# Shaping a helical minibinder against ribosomal protein bL9

The target, large ribosomal subunit protein bL9 from the Patescibacteria group: MRVILLEDIKGIGGKGEIKEVKDGFAKNLLIPKKQAEPATREAVLRWQIVWANKAKEEQNNLGQIEQAKTKLAGIVFDAGLATTKDGGVVESVNKQAIKSFLEKRGIKVEKEQIHLEHSLKDIGEHQVKLSLGHGVEGVLKINVFLK

The starting binder, 94 residues long: MSERERYREALKAIARVIRQLVRSISNEESVNESLRYAGLVRQFASFLGNFDEGKARRIVELLERARESLERRGGIDPEVRRRLLEVLEEIISA

Here is the predicted structure of the unmutated complex.
Amino acid sequence: MRVILLEDIKGIGGKGEIKEVKDGFAKNLLIPKKQAEPATREAVLRWQIVWANKAKEEQNNLGQIEQAKTKLAGIVFDAGLATTKDGGVVESVNKQAIKSFLEKRGIKVEKEQIHLEHSLKDIGEHQVKLSLGHGVEGVLKINVFLK
Amino acid sequence: MSERERYREALKAIARVIRQLVRSISNEESVNESLRYAGLVRQFASFLGNFDEGKARRIVELLERARESLERRGGIDPEVRRRLLEVLEEIISA
Repeated sequence: MRVILLEDIKGIGGKGEIKEVKDGFAKNLLIPKKQAEPATREAVLRWQIVWANKAKEEQNNLGQIEQAKTKLAGIVFDAGLATTKDGGVVESVNKQAIKSFLEKRGIKVEKEQIHLEHSLKDIGEHQVKLSLGHGVEGVLKINVFLK
Repeated sequence: MSERERYREALKAIARVIRQLVRSISNEESVNESLRYAGLVRQFASFLGNFDEGKARRIVELLERARESLERRGGIDPEVRRRLLEVLEEIISA
């Protein structure tokens, strides 16, 4: 029989998906435990509206992500690194520096969202990728120079 | 709004999410997110018979091709992205 899953069920499917399962499995386990409901016409129509409401919320979130991506494309992080009297470099650009720079410009990111394997010490232009959510990536241009 | 119009607008809302995701496909996560929504559209269209199931099936097929392109080339085939956006626009404009 066809059922709508009321929660994510490993090996079967995700919440709100329509799945074909054996009648005994649905009637004796999934439905009594409220892990699924029968995929009646009324239930499917109700879930379609539930997903539409979630889609409207996701569209708003994606709109905010797109705005952040556009803002990132329009800025450059000019990062001056401190040196010693002998010209040795004693600073580098790390995730915290990037996070702090972005927060000052109204872009909230966590360190996990910043794709940087090694802090930046090399003079010149760098491009650092950020995960903005929903598989969307932004790019921050960083211009490293010596103070 | 009629029940029929309400459900049509619901499908369009989901299709708009897919369109936004497709514009930004750059990795497997963004394709998988798009496929999840496209699978729901196909399931609803198939069960309710009130939407063009052929267009929903084509979106799923094109997203699978986008995934193959990412695996083989490290990037989405621009032709696949263009065709995805065309089919999605047909649904949204209907």

The site follows a long target helix from R41 to E66, flanked by strands carrying target R2 and I18 and a loop carrying target H134 and G135. The binder meets it with helices 1 and 2. Target residues are always marked as such; all others are the binder's.

All structures and all effects of swaps described here are computed, not measured. Each trial modifies the running best, initially the starting design.

## The middle of the site and its borders

L11 grazes target Q48, while F44 rests against target I18, V44, Q48 and W51. Is predicted binding lower or higher after L11K/F44L?

Much lower, and no reliable complex emerges. A charge near the interface or a poorly fitting leucine could be responsible, but this trial cannot separate them.

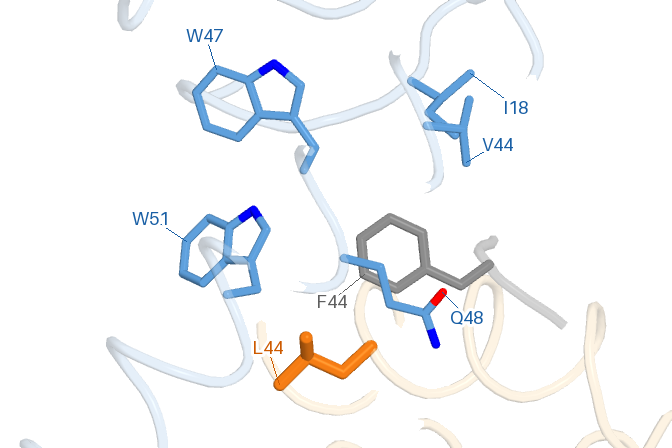
F44L laid onto the earlier pose, with the old side chain gray, the new one orange, and target residues including I18, Q48 and W51 blue. Dashes in these pictures mark polar contacts in a single prediction; a bond that most other predictions lack is treated as absent in the text.

Y7 lies against target L45, Q48 and I49, and V17 against target A55, E58 and Q59. Should Y7R/V17E be considered a gain-of-binding variant?

No, it is predicted to lose binding heavily, with no dependable placement. Both swaps put charges at packing positions, and E17 may also be repelled by target E58.

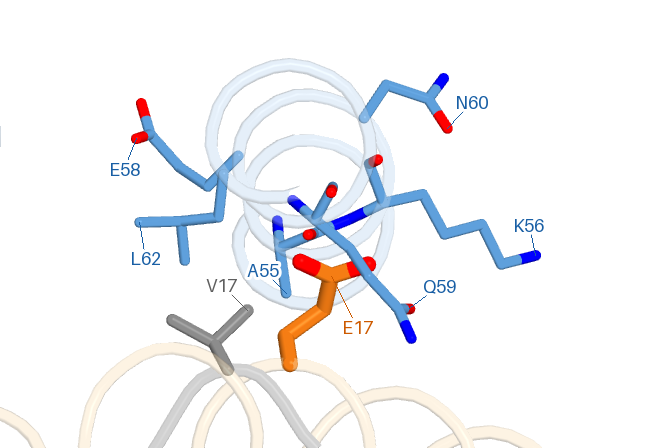
V17E laid onto the earlier pose, near target A55, E58 and Q59.

R36 only brushes target W51. What should R36Q do to complex formation?

Complex formation is predicted to be strongly disfavoured, and the binder's position becomes uncertain. The arginine's faint contact does not explain so large an effect.

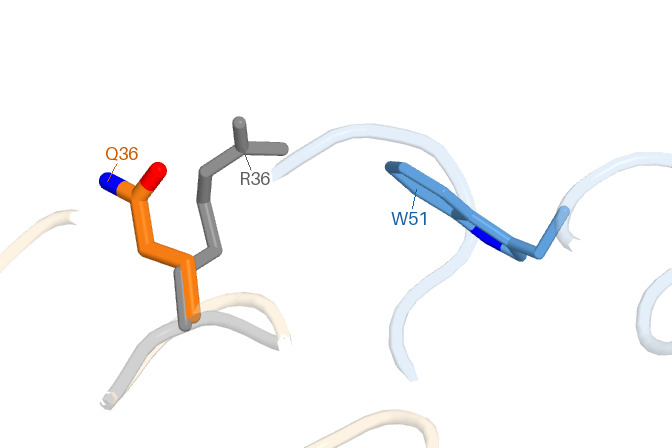
R36Q laid onto the earlier pose, beside target W51.

E33 hydrogen-bonds to target H134. Q43 touches target I18 and hydrogen-bonds to its backbone. How does E33K/Q43L alter the interaction?

The modelled interaction is greatly diminished, leaving no trustworthy arrangement. Leucine's side chain cannot make the bond to the backbone, a plausible cost, although K33 may contribute.

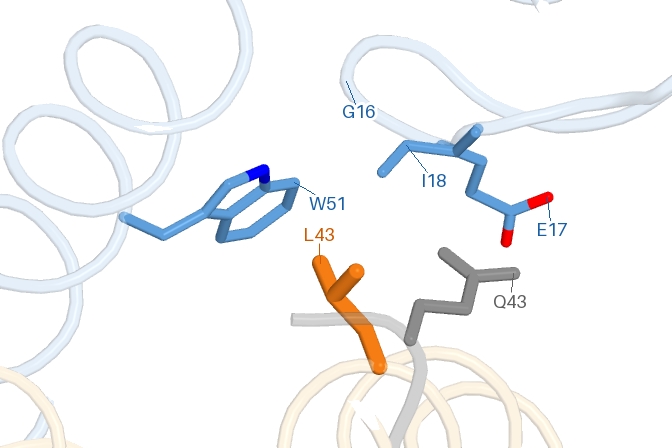
Q43L laid onto the earlier pose, near target G16, E17 and I18.

L11 still skims target Q48, and F44 still covers target I18, V44, Q48 and W51. Put plainly, does L11M/F44T help or harm predicted binding?

It helps, and this variant becomes the running best. T44 hydrogen-bonds to target Q48, M11 has no consistent target partner, and R6 picks up target L45. The aromatic ring is evidently dispensable, so its removal alone is unlikely to explain L11K/F44L. The new hydrogen bond may help, though neither swap is tested separately.

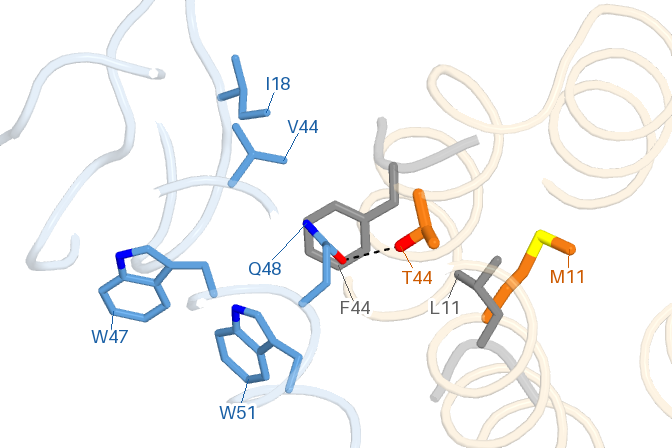
F44T and L11M with target I18, V44, Q48 and W51.

## The flanks of the long helix

E33 touches and hydrogen-bonds to target H134, but also sits close to target E58. Is E33L a gain, a loss or neutral for binding?

A predicted gain, and L33 joins the running best. It meets target E58 and H134 only lightly, while F47 gains contact with target R2 and A39, and helix 1 sheds some packing. Relieving repulsion between two glutamates probably outweighs the lost hydrogen bond.

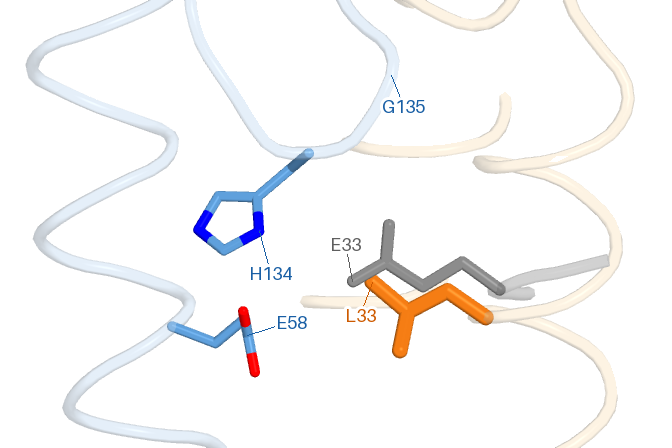
E33L beside target E58, H134 and G135.

E3 forms a salt bridge with target R41 and leans on target L45; R16 scarcely reaches target Q59. Is predicted binding lower or higher after E3A/R16E?

Much lower. A3 loses the bridge and most of the packing, while E16 remains marginal at target Q59. The contacts point toward position 3, but the charge reversal at 16 could also matter.

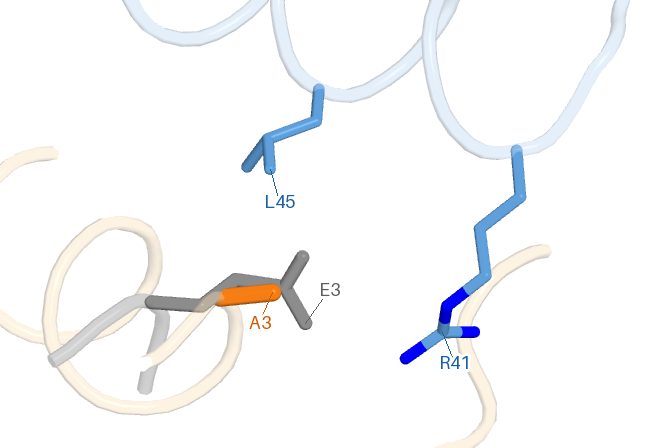
E3A beside target R41 and L45.

A13 lightly touches target A52, A55 and K56. Q43 lies against target E17 and I18, bonding to the latter's backbone. Does A13L/Q43M count as a gain-of-binding variant?

No, predicted binding falls sharply. L13 reaches target A55 and K56, and M43 meets target R2, I18 and V44. However, the binder shifts, and the backbone bonds from position 43 and from N27 to target G135 disappear. The added nonpolar contact apparently cannot compensate.

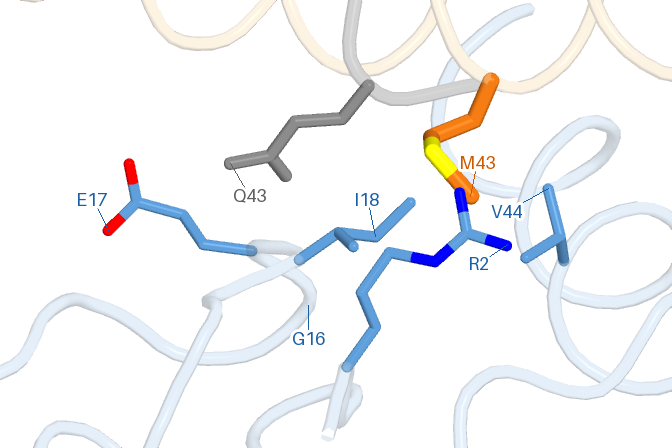
Q43M among target R2, I18 and V44.

E3 pairs with target R41, and T44 rests on target Q48. What is the expected effect of E3R/T44P on complex formation?

It is predicted to be strongly disfavoured. R3 keeps contact with target L45 but loses the bridge, and P44 only grazes target V44. Proline lacks a backbone amide hydrogen, so it may also disturb helix 2.

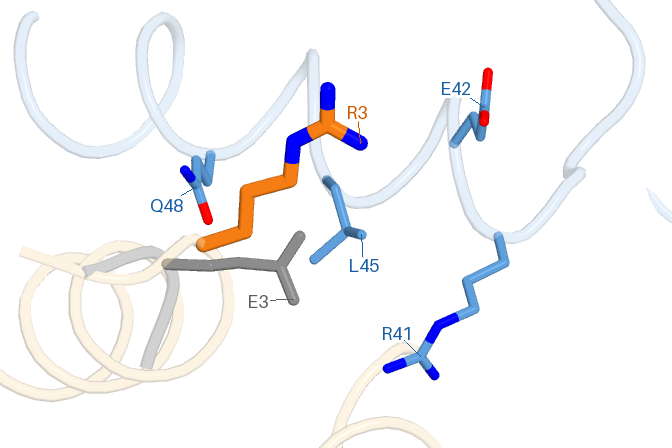
E3R near target R41, E42, L45 and Q48.

Q43 contacts target E17 and holds the backbone of target I18. How does Q43R alone alter the interaction?

The computed interaction is greatly diminished, with no convincing docked position. Arginine can donate hydrogen bonds, so polarity alone seems insufficient. Glutamine's shorter, neutral side chain, which both donates and accepts, probably suits this strand better.

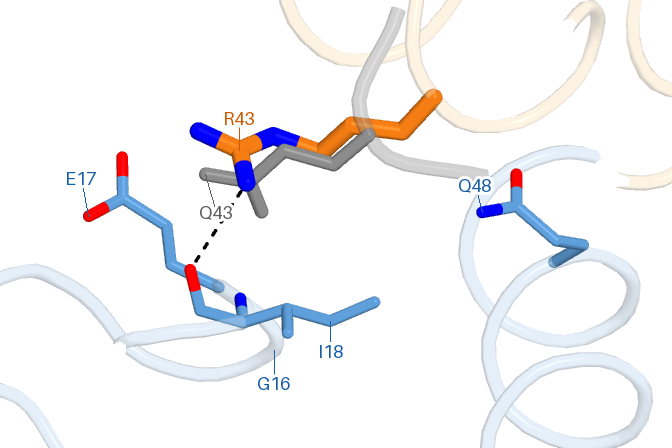
Q43R near target G16, E17 and I18.

E29 touches target G135, Y37 hydrogen-bonds to target E58, and F47 nestles among target R2, I18, A39, T40 and V44. Does E29L/Y37R/F47W help or harm?

It badly harms predicted binding, and no reliable complex results. Tryptophan may be too bulky for the phenylalanine's niche, but any of these swaps could be responsible.

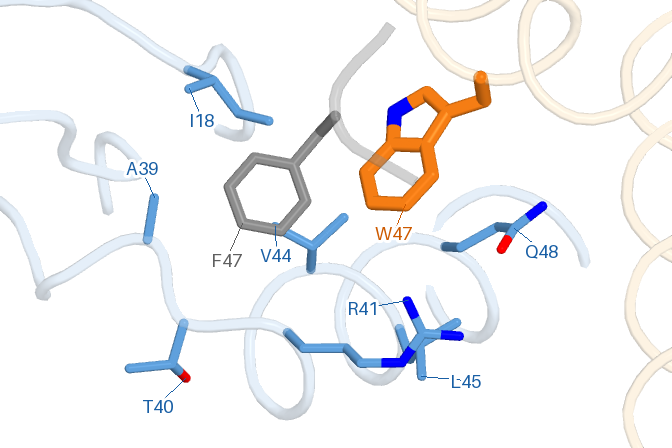
F47W laid onto the earlier pose, among target I18, A39, T40 and V44.

E3 bridges to target R41 and lies against target L45. Is E3R by itself a gain, a loss or neutral?

A predicted loss, though milder than with T44P added. R3 keeps the packing and finds a salt bridge with target E42, but sits near the positive target R41. The new pairing apparently does not repay turning an attraction into a repulsion.

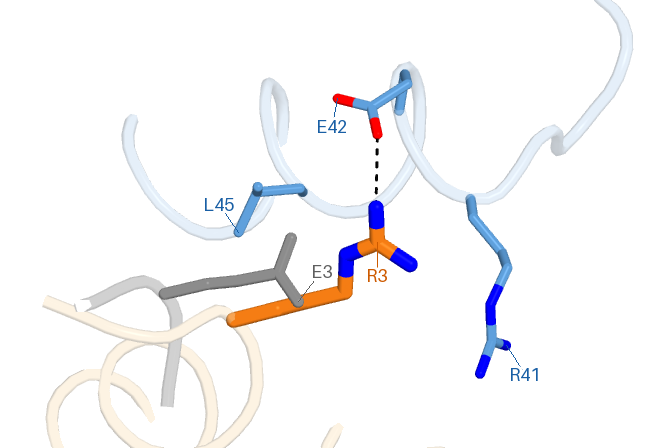
E3R with target R41, E42 and L45.

## The polar rim and the strand

Q20 hydrogen-bonds to target Q59 and E66 and touches target L62. In the running best, R36 forms a salt bridge with target D8. Is predicted binding lower or higher after Q20N/R36E?

Much lower, with the binder's placement unresolved. E36 would face another acid, and the shorter N20 may fall short of its partners. The earlier R36Q result makes losing the arginine a reasonable suspect.

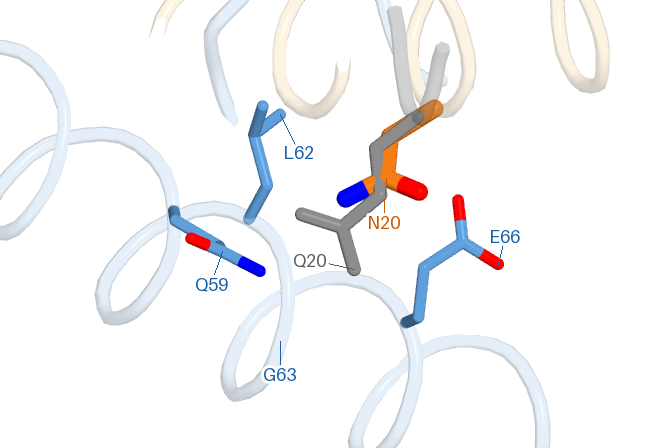
Q20N near target Q59, L62 and E66.

Q20 has those same partners, target Q59, L62 and E66, while E29 rests on target G135. Should Q20R/E29Q be considered a gain-of-binding variant?

Yes, it is predicted to gain binding, and both swaps enter the running best. R20 keeps the hydrogen bond to target Q59 and forms a salt bridge with target E66. Q29 bonds to the backbone of target G135, and N27 to that of target H134. Better charge pairing and a better fit to the loop could both contribute.

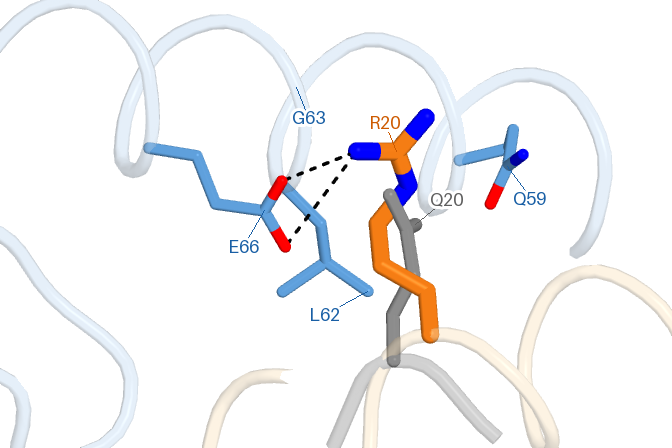
Q20R near target Q59, L62 and E66.

Q43 now hydrogen-bonds to the backbones of target G16 and I18. What should Q43I do to complex formation?

It is predicted to be strongly disfavoured. I43 sits against target R2 and I18 but cannot supply those bonds, and R36 loses its bond to the backbone of target K15. Together with the leucine, methionine and arginine variants, this suggests a specific need for glutamine's amide.

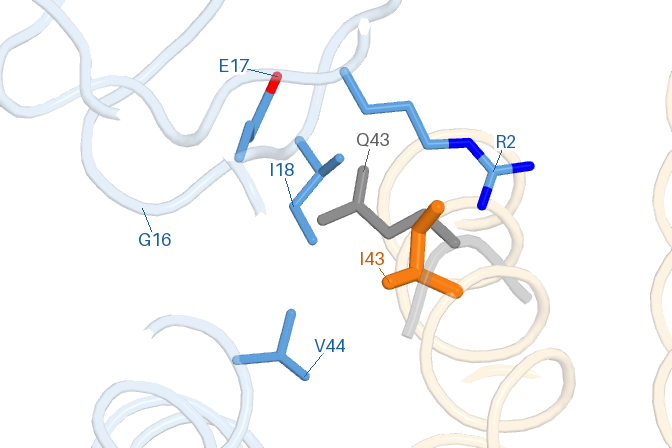
Q43I among target R2, G16 and I18.

R6 lies against target I49, and R36 bonds to the backbone of target K15. How does R6E/R36Y alter the interaction?

The modelled interaction is diminished. Both new residues only skim those partners, and the hydrogen bonds from R20 to target Q59 and Y37 to target E58 vanish. The result again fits a preference for arginine at 36, although E6 may share the blame.

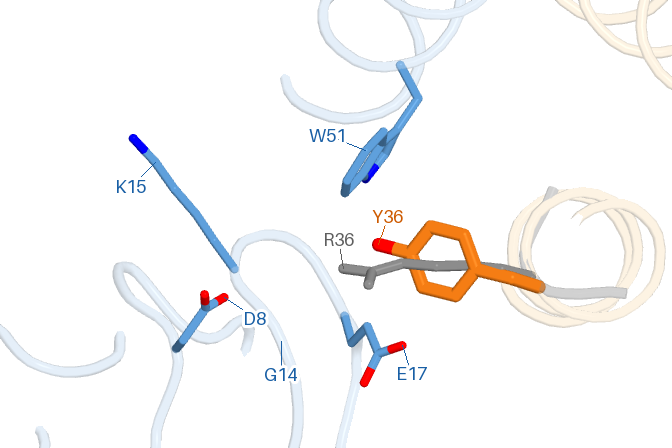
R36Y near target D8, K15 and W51.

## The face of helix 1

Y7 now just brushes target Q48, I14 hardly reaches target A55, and L21 rests on target L62. Put plainly, does Y7F/I14A/L21M help or harm predicted binding?

It helps, and all three swaps are kept. F7 settles against target Q48, A14 lightly touches target W51 and A55, and M21 retains target L62. A10 gains contact with target W51, while Y37 trades its bond to target E58 for one to the backbone of target K54. Less bulk at 7 and 14 may let the helices seat better, but no swap can be credited individually.

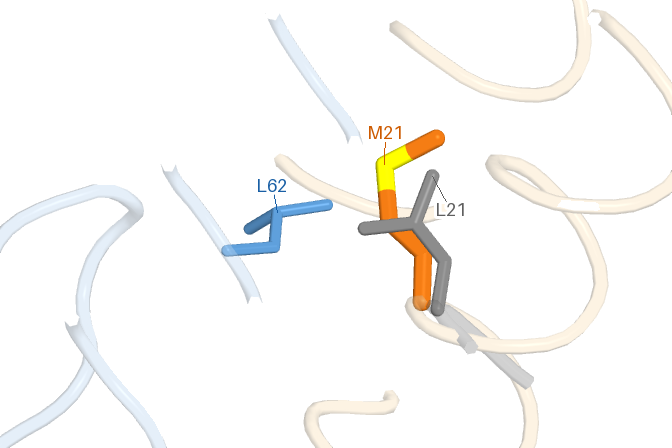
L21M beside target L62.

## The whole interface

The best design carries Y7F/L11M/I14A/Q20R/L21M/E29Q/E33L/F44T. It is predicted to bind far better than the start, with a confidently modelled interface.

Its sequence: MSERERFREAMKAAARVIRRMVRSISNEQSVNLSLRYAGLVRQTASFLGNFDEGKARRIVELLERARESLERRGGIDPEVRRRLLEVLEEIISA

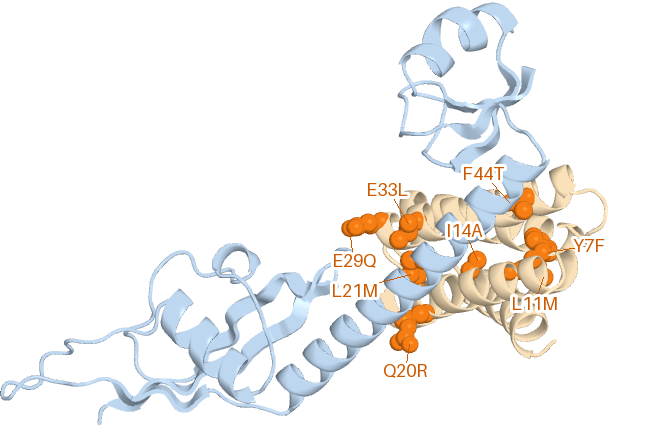
The final complex, with the target pale blue, the binder pale orange and side chains that differ from the start as orange spheres.

The predictions favour precisely placed polar side chains around a largely nonpolar middle. Single swaps give the clearest evidence: glutamine at 43 for the backbone of target I18, arginine at 36 near target D8, glutamate at 3 opposite target R41, and leucine rather than glutamate at 33 beside target E58.

Combined swaps support, less directly, arginine at 20 for target E66, glutamine at 29 for the backbone of target G135, and a small polar threonine at 44, which in the final model hydrogen-bonds to target W51. Packing comes from F7, A10, V17 and M21 along the target helix, L40 and V41 against target W51, and F47 between target I18 and V44.

The predictions argue against replacing Q43 or R36, and against placing like charges beside target R41 or E58. Proline at 44, tryptophan at 47 and charges at 7, 11 or 17 also merit caution, though each appears only alongside other swaps.